The surface in question is an almost entirely helical face of a HEPN domain-containing protein from an unclassified Mesorhizobium. It brings together stretches from near both ends of the target chain and mixes small, aromatic, polar and charged side chains.

Target sequence: MDGNSRKSILLSAASYFENALANIVEEFARNSSANTMVGDLIKARVISRQYQTWFDWDKNNANKFYQMFGDVFREHMTSLVRNRVQFDEAAKAFLEIGRDRNRLVHQDFGSFTVEKTTSEIYDQYKKARGFVEMVERELDYCCSKATTRGL

The starting design is a 66-residue minibinder with two helices: HSRRRRRRRLRAGSNNHRRRRRRLLRKMQKLFDKVFKSLDSDDSSSDEEDIQRFKKLLKEVLKFFR

A model of the two together, with the target as the first chain:
Amino acid sequence: MDGNSRKSILLSAASYFENALANIVEEFARNSSANTMVGDLIKARVISRQYQTWFDWDKNNANKFYQMFGDVFREHMTSLVRNRVQFDEAAKAFLEIGRDRNRLVHQDFGSFTVEKTTSEIYDQYKKARGFVEMVERELDYCCSKATTRGL
Amino acid sequence: HSRRRRRRRLRAGSNNHRRRRRRLLRKMQKLFDKVFKSLDSDDSSSDEEDIQRFKKLLKEVLKFFR
Repeated sequence: MDGNSRKSILLSAASYFENALANIVEEFARNSSANTMVGDLIKARVISRQYQTWFDWDKNNANKFYQMFGDVFREHMTSLVRNRVQFDEAAKAFLEIGRDRNRLVHQDFGSFTVEKTTSEIYDQYKKARGFVEMVERELDYCCSKATTRGL
Repeated sequence: HSRRRRRRRLRAGSNNHRRRRRRLLRKMQKLFDKVFKSLDSDDSSSDEEDIQRFKKLLKEVLKFFR
């Protein structure tokens, strides 16, 4: 397994996560209001070209991202992550892939060395995927509670 | 109280688009898992083909999300 293949896979994983999270946030916004203008506003001002601002990539937590949805959601996610090691590890793995992507974009691609083996990258990808799945599940749960009023 | 009749058609089209988007993301996830498993083996020719298919699928997914 050569280093360029590992770099390419890391960039692809980061791109996949960006699109998956952008989709999750857009779906949350559009499912939360019958007025399509709300979804359009959120897409235009929160999602488009804003993904990198959703996270503090130098931290080991995603609290900046949770805060985008308000104090109640941030406290919910902080408690969940604090009480479950697997969710804490998922957030850390996701942020590390984002940091690796940022190094690859900002540094000479050929000079950046991926120290991880292919197996370690796969393990990290699986954990990071768990973060994306957790975000989707917890936003769907909160949306489902609000939807109960509209059934 | 025909509040949903015309909105229902627009909403149905939007829901179909979003359902297709979710299916493409799941397909991408499965292919990505296959690429990682292939790269963890000693078969380098299979690795390159899977990487190229993954890159093509990612381009298709990105066009869909525009």

All structures and binding outcomes here are predictions drawn from modeled complexes, not measurements. Each mutant is made from, and compared with, the current lead, meaning the best design so far. At first this is the starting design, which has no reliably modeled position on the target.

Problem: Does the K55N mutant represent an improvement in predicted binding to the target?

Solution: No; predicted binding is neither better nor worse. Asparagine replaces a long, positive lysine in the binder's second helix and forms a hydrogen bond to target S12. An amide suits a serine hydroxyl, but the pairing brings no clear advantage, and the substitution is dropped.

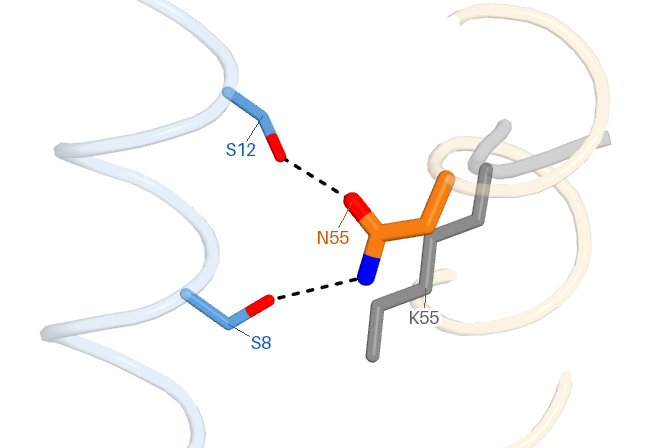
K55N near target S8 and S12, with the old side chain in gray, the new one in orange and target residues in blue. Each close-up shows one of several predicted models, with close polar atoms joined by dashes; the description keeps to bonds found in a majority of the models.

Problem: What's the predicted binding verdict on Q29L?

Solution: Indifferent: no real change. Leucine puts a hydrocarbon in place of an amide on the first helix. The binder's placement stays uncertain, so no contacts can be assigned, and Q29 remains.

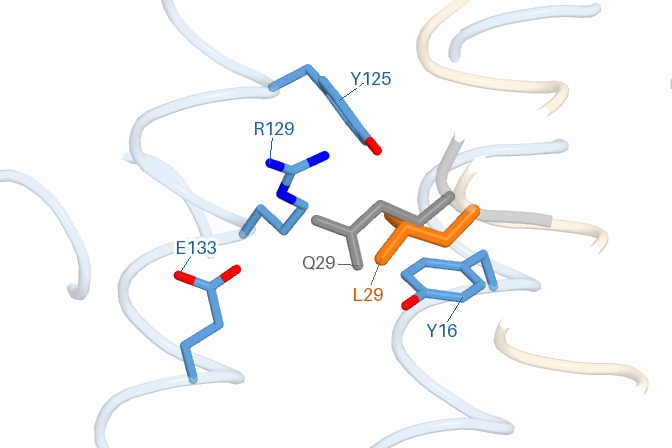
Q29L with target Y16, Y125, R129 and E133.

Problem: Would D33Q be a gain or a loss for modeled binding?

Solution: Neither one. Glutamine removes a negative charge from the first helix while keeping the position polar. No dependable docking emerges, and the current lead stands.

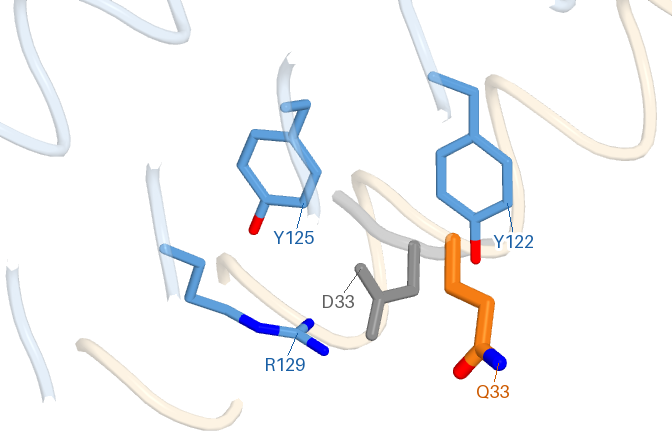
D33Q with target Y122, Y125 and R129.

Problem: Do M28F and L39F together improve predicted binding?

Solution: No; it stays about level. Both first-helix positions trade aliphatic side chains for aromatic rings, but the added bulk does not settle the binder on the target. Neither substitution is kept.

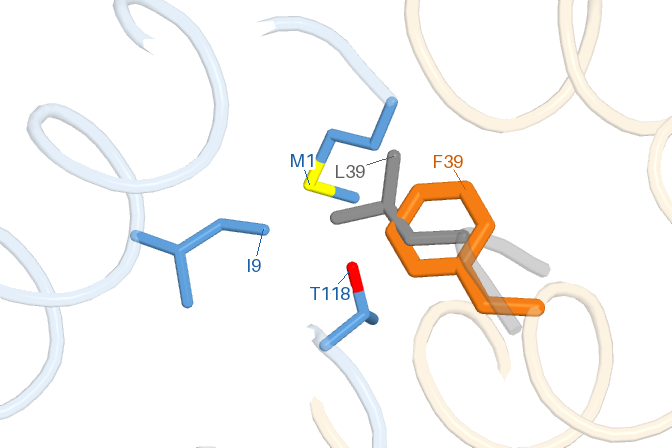
L39F beside target M1, I9 and T118.

Problem: What's the computed binding verdict on I51M?

Solution: Indifferent: little changes. Methionine is a more flexible hydrophobic residue than the branched isoleucine it replaces on the second helix. The complex is ill defined with either, and I51 stays.

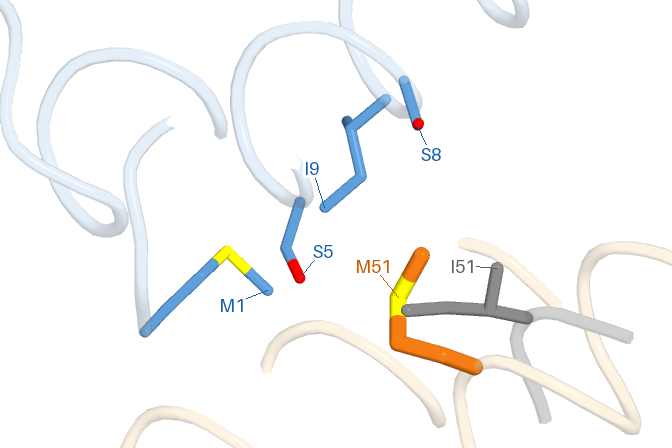
I51M with target M1, S5, S8 and I9.

Problem: Would I51L be a gain or a loss for predicted binding?

Solution: Neither one. Leucine keeps the size of isoleucine and moves its branch point. Like methionine, it leaves the binder without a trustworthy placement and is set aside.

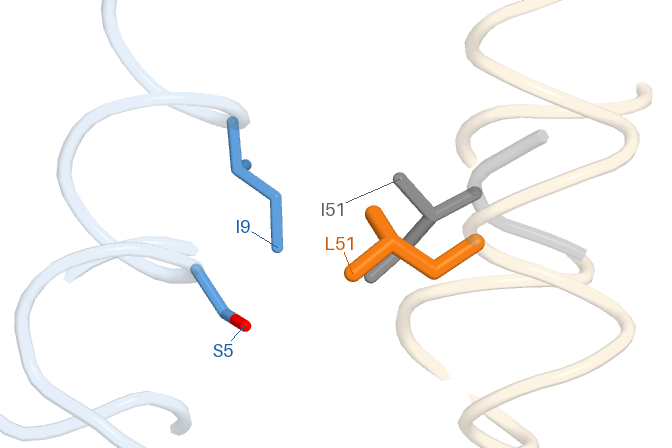
I51L with target S5 and I9.

Problem: Does the mutant combining L58T and F65V improve modeled binding?

Solution: No; it is neither better nor worse. Both second-helix side chains shrink and become beta-branched, a shape that helices generally disfavor. With the docking still unresolved, there are no contacts to compare, and the starting design remains the current lead.

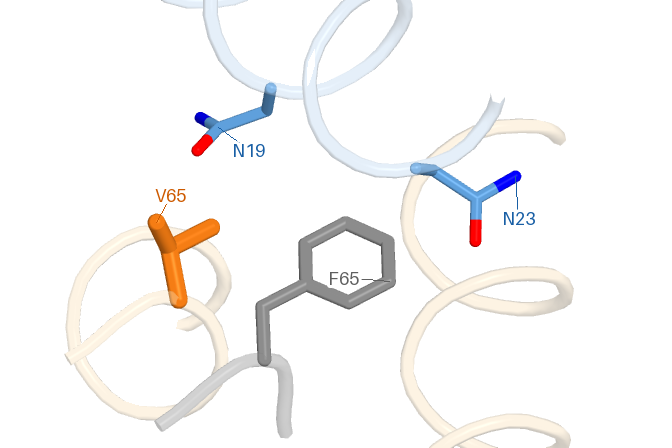
F65V beside target N19 and N23.

Problem: What's the predicted binding verdict on L58S?

Solution: Indifferent: no real change. A small, polar serine replaces leucine on the second helix, and the binder again finds no definite seat. L58 stays. A tie between two poorly placed designs says little about what a position would need in a formed interface.

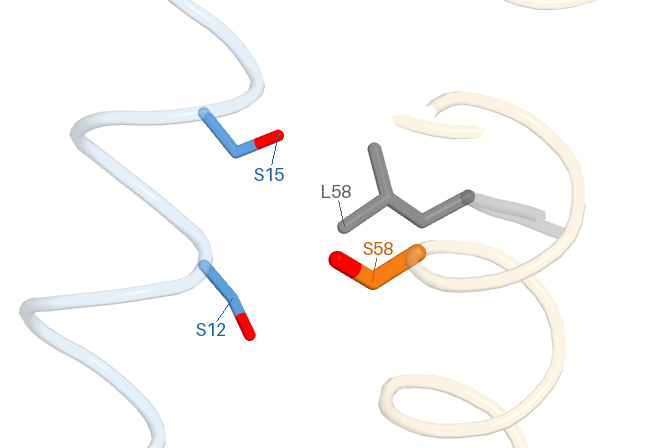
L58S with target S12 and S15.

Problem: Would D47F with L62Q be a gain or a loss for predicted binding?

Solution: A gain, and a large one. The binder now takes a defined position. Early in its second helix, F47 rests against target M1, S5 and I9, while Q62, farther along, only grazes target N19. A phenyl ring plausibly suits the methionine and isoleucine better than a charged aspartate does, but the substitutions arrive together, so neither can claim the credit alone. Both enter the current lead.

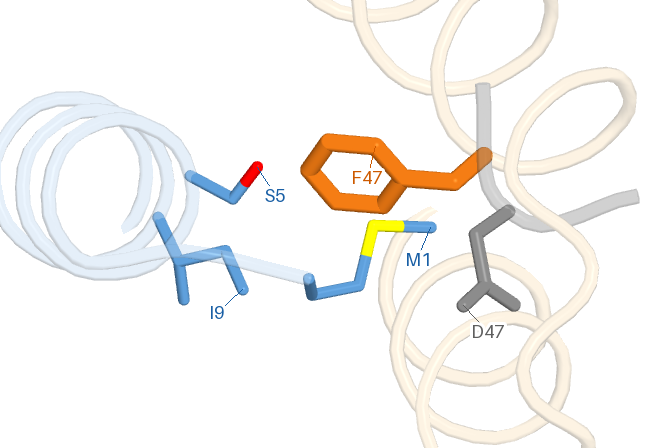
D47F with target M1, S5 and I9.

Problem: Do Q62L and F65M together represent an improvement in modeled binding?

Solution: No, a regression. Leucine at binder position 62 skims target N19, much as glutamine does. Near the end of the second helix, F65 lies against target N19, A22, N23 and I47, whereas M65 keeps only A22. It is tempting to blame that lost packing, but this mutant cannot separate the two substitutions. The pair is discarded.

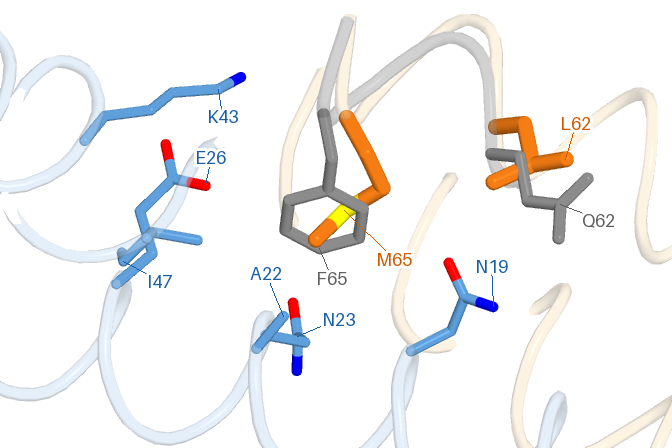
Q62L and F65M with target N19, A22, N23, E26, K43 and I47.

Problem: What's the predicted binding verdict on F65M alone?

Solution: Favorable: stronger predicted binding. M65 again gives up the ring's contacts with target N19, N23 and I47 and keeps A22, but here it also makes a backbone hydrogen bond to target S48. Binder R21 loses its salt bridge with target E27. Perhaps the flexible side chain lets the helix end settle more comfortably, though the contacts do not fully explain the gain. F65M joins the current lead.

This mutant differs from the previous one only at position 62, so glutamine is favored over leucine there, at least alongside M65. Their equally faint contact with the target does not show why.

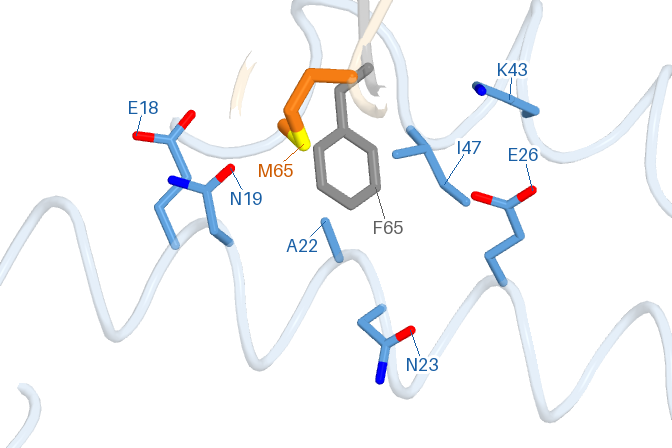
F65M with target E18, N19, A22, N23, E26, K43 and I47.

Problem: Would F32L be a gain or a loss for computed binding?

Solution: A gain. On the first helix, F32 contacts target I9, S12, A13 and Y125. L32 retains S12 and Y125, leaves I9 and A13, and meets Y16, while binder Q29 loses its hydrogen bond to that same tyrosine. The smaller, still hydrophobic leucine may fit better among the target's aromatic rings. F32L is carried forward.

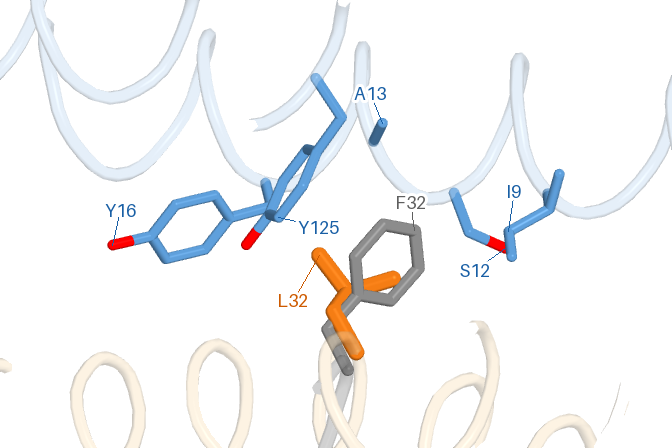
F32L with target I9, S12, A13, Y16 and Y125.

Problem: Does I51K improve predicted binding to the target?

Solution: No; it is about the same. I51, on the second helix, only brushes target S8 and S12. Lysine forms a hydrogen bond to S8, and binder R66 gains a backbone hydrogen bond to target K43. The position seems peripheral, where a new hydrogen bond may merely replace one to water. The current lead keeps I51.

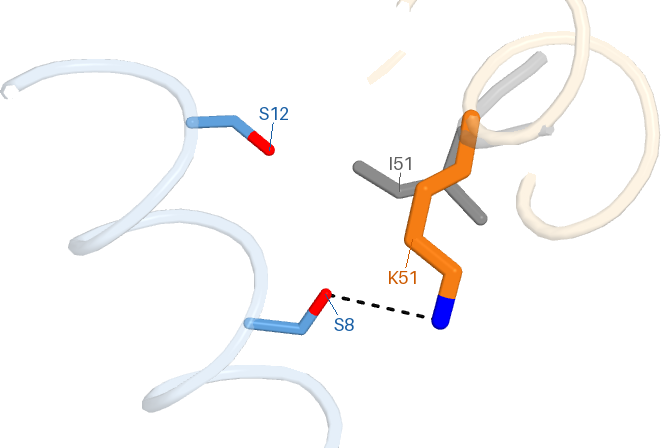
I51K beside target S8 and S12.

Problem: What's the modeled binding verdict on F47V with M65A?

Solution: Indifferent: no real change. In the current lead, F47 touches just target S5, and valine makes no lasting contact. At the other end of the second helix, A65 gives up methionine's packing against target A22 and makes a backbone hydrogen bond to target S48. Meanwhile binder D33 gains a hydrogen bond to target Y125, and binder D40 meets target Y122. These gains may offset the losses, or the larger side chains may contribute little here. Neither substitution is kept.

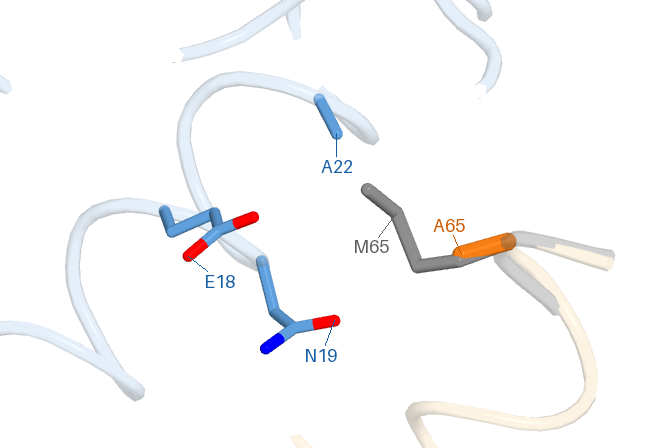
M65A with target E18, N19 and A22.

Problem: Would L25H be a gain or a loss for predicted binding?

Solution: A loss, and a large one. L25, on the first helix, nestles among target Y16, N19, A20 and N23. Histidine keeps the last three and hydrogen-bonds to the backbone of N19, but loses Y16.

The effects spread. Binder R18 loses its salt bridge with target E27, binder V61 its contact with target N19, and binder F64 its backbone hydrogen bond to target K43. New contacts from binder Q29 to target Y16, and from binder M65 to target N23 and K43, do not compensate. A flat, polar ring probably fits this site poorly and shifts both helices. L25 stays.

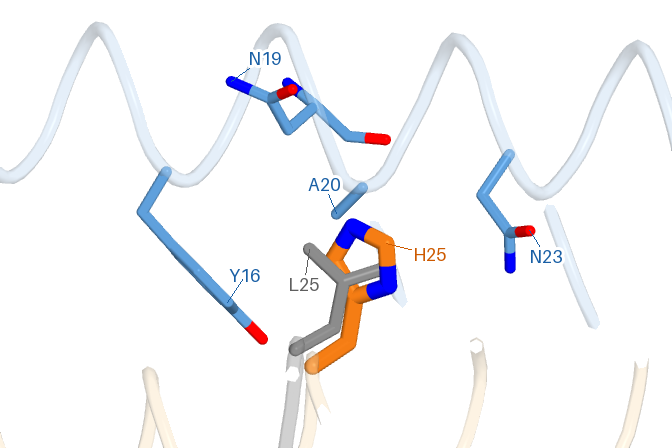
L25H with target Y16, N19, A20 and N23.

Problem: Does M28Q represent an improvement in computed binding?

Solution: No, a regression. Glutamine still lies against target Y16, as methionine does, but its first-helix neighbors suffer: L25 loses target Y16 and A20, and L32 loses target S12. Binder R21 gains a hydrogen bond to target N23 and a salt bridge with target E27, yet also nears the like charge of target K43. An amide appears to disturb the hydrophobic cluster around the tyrosine, and M28 is retained.

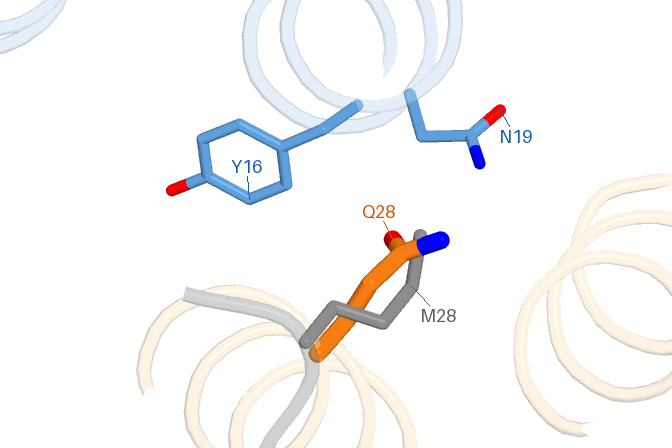
M28Q beside target Y16 and N19.

Problem: What's the predicted binding verdict on D33F?

Solution: Indifferent: no real change. D33, on the first helix, forms a salt bridge with target R129, whereas phenylalanine leans on target Y122. Aromatic packing seems to be a roughly even trade for the charge pair, and D33 stays.

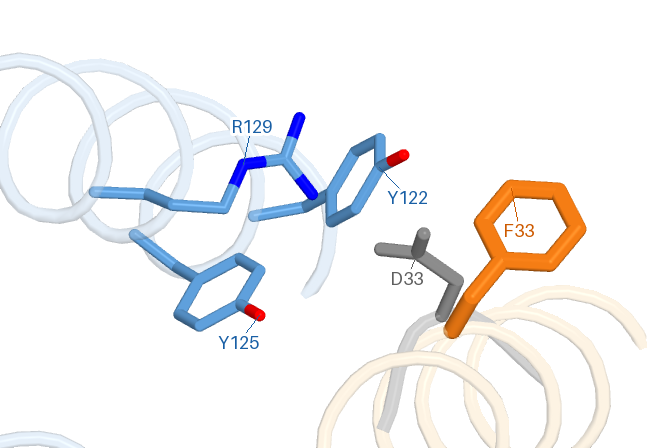
D33F with target Y122, Y125 and R129.

The best design overall carries F32L, D47F, L62Q and F65M. It is predicted to bind far better than the starting design, and its interface is modeled with confidence.

Final sequence: HSRRRRRRRLRAGSNNHRRRRRRLLRKMQKLLDKVFKSLDSDDSSSFEEDIQRFKKLLKEVQKFMR

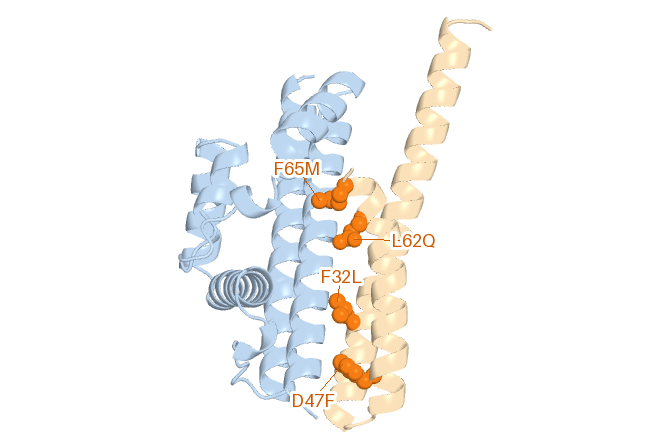
The whole final complex, with the target in pale blue, the binder in pale orange and the side chains that differ from the start as orange spheres.

For this target, the predictions favor a hydrophobic stripe along the binder's first helix. Binder L25, M28 and L32 gather around target Y16 and give the clearest preferences: leucine over histidine at 25, methionine over glutamine at 28, and leucine over phenylalanine at 32. Binder V35, F36 and L39 extend the stripe over target I9, with F36 also reaching target I121, Y122 and Y125. Beyond the stripe's other end, binder R18, R21 and R22 offer positive charge to target E26 and E27, although no substitution tests them.

On the second helix, hydrophobic F54, L58 and V61 cover target S12, S15, Y16 and N19. The predictions favor glutamine over leucine at binder position 62 and methionine over phenylalanine at 65. F47 belongs to the pair that gives the large gain, yet valine there is tolerated together with alanine at 65. Binder positions 33 and 51 also accept quite different chemistry.

The modeled outcomes argue against polar side chains at binder positions 25 and 28, and against phenylalanine at 32 or 65. They also caution against valuing a new hydrogen bond for its own sake, especially when it costs packing around target Y16.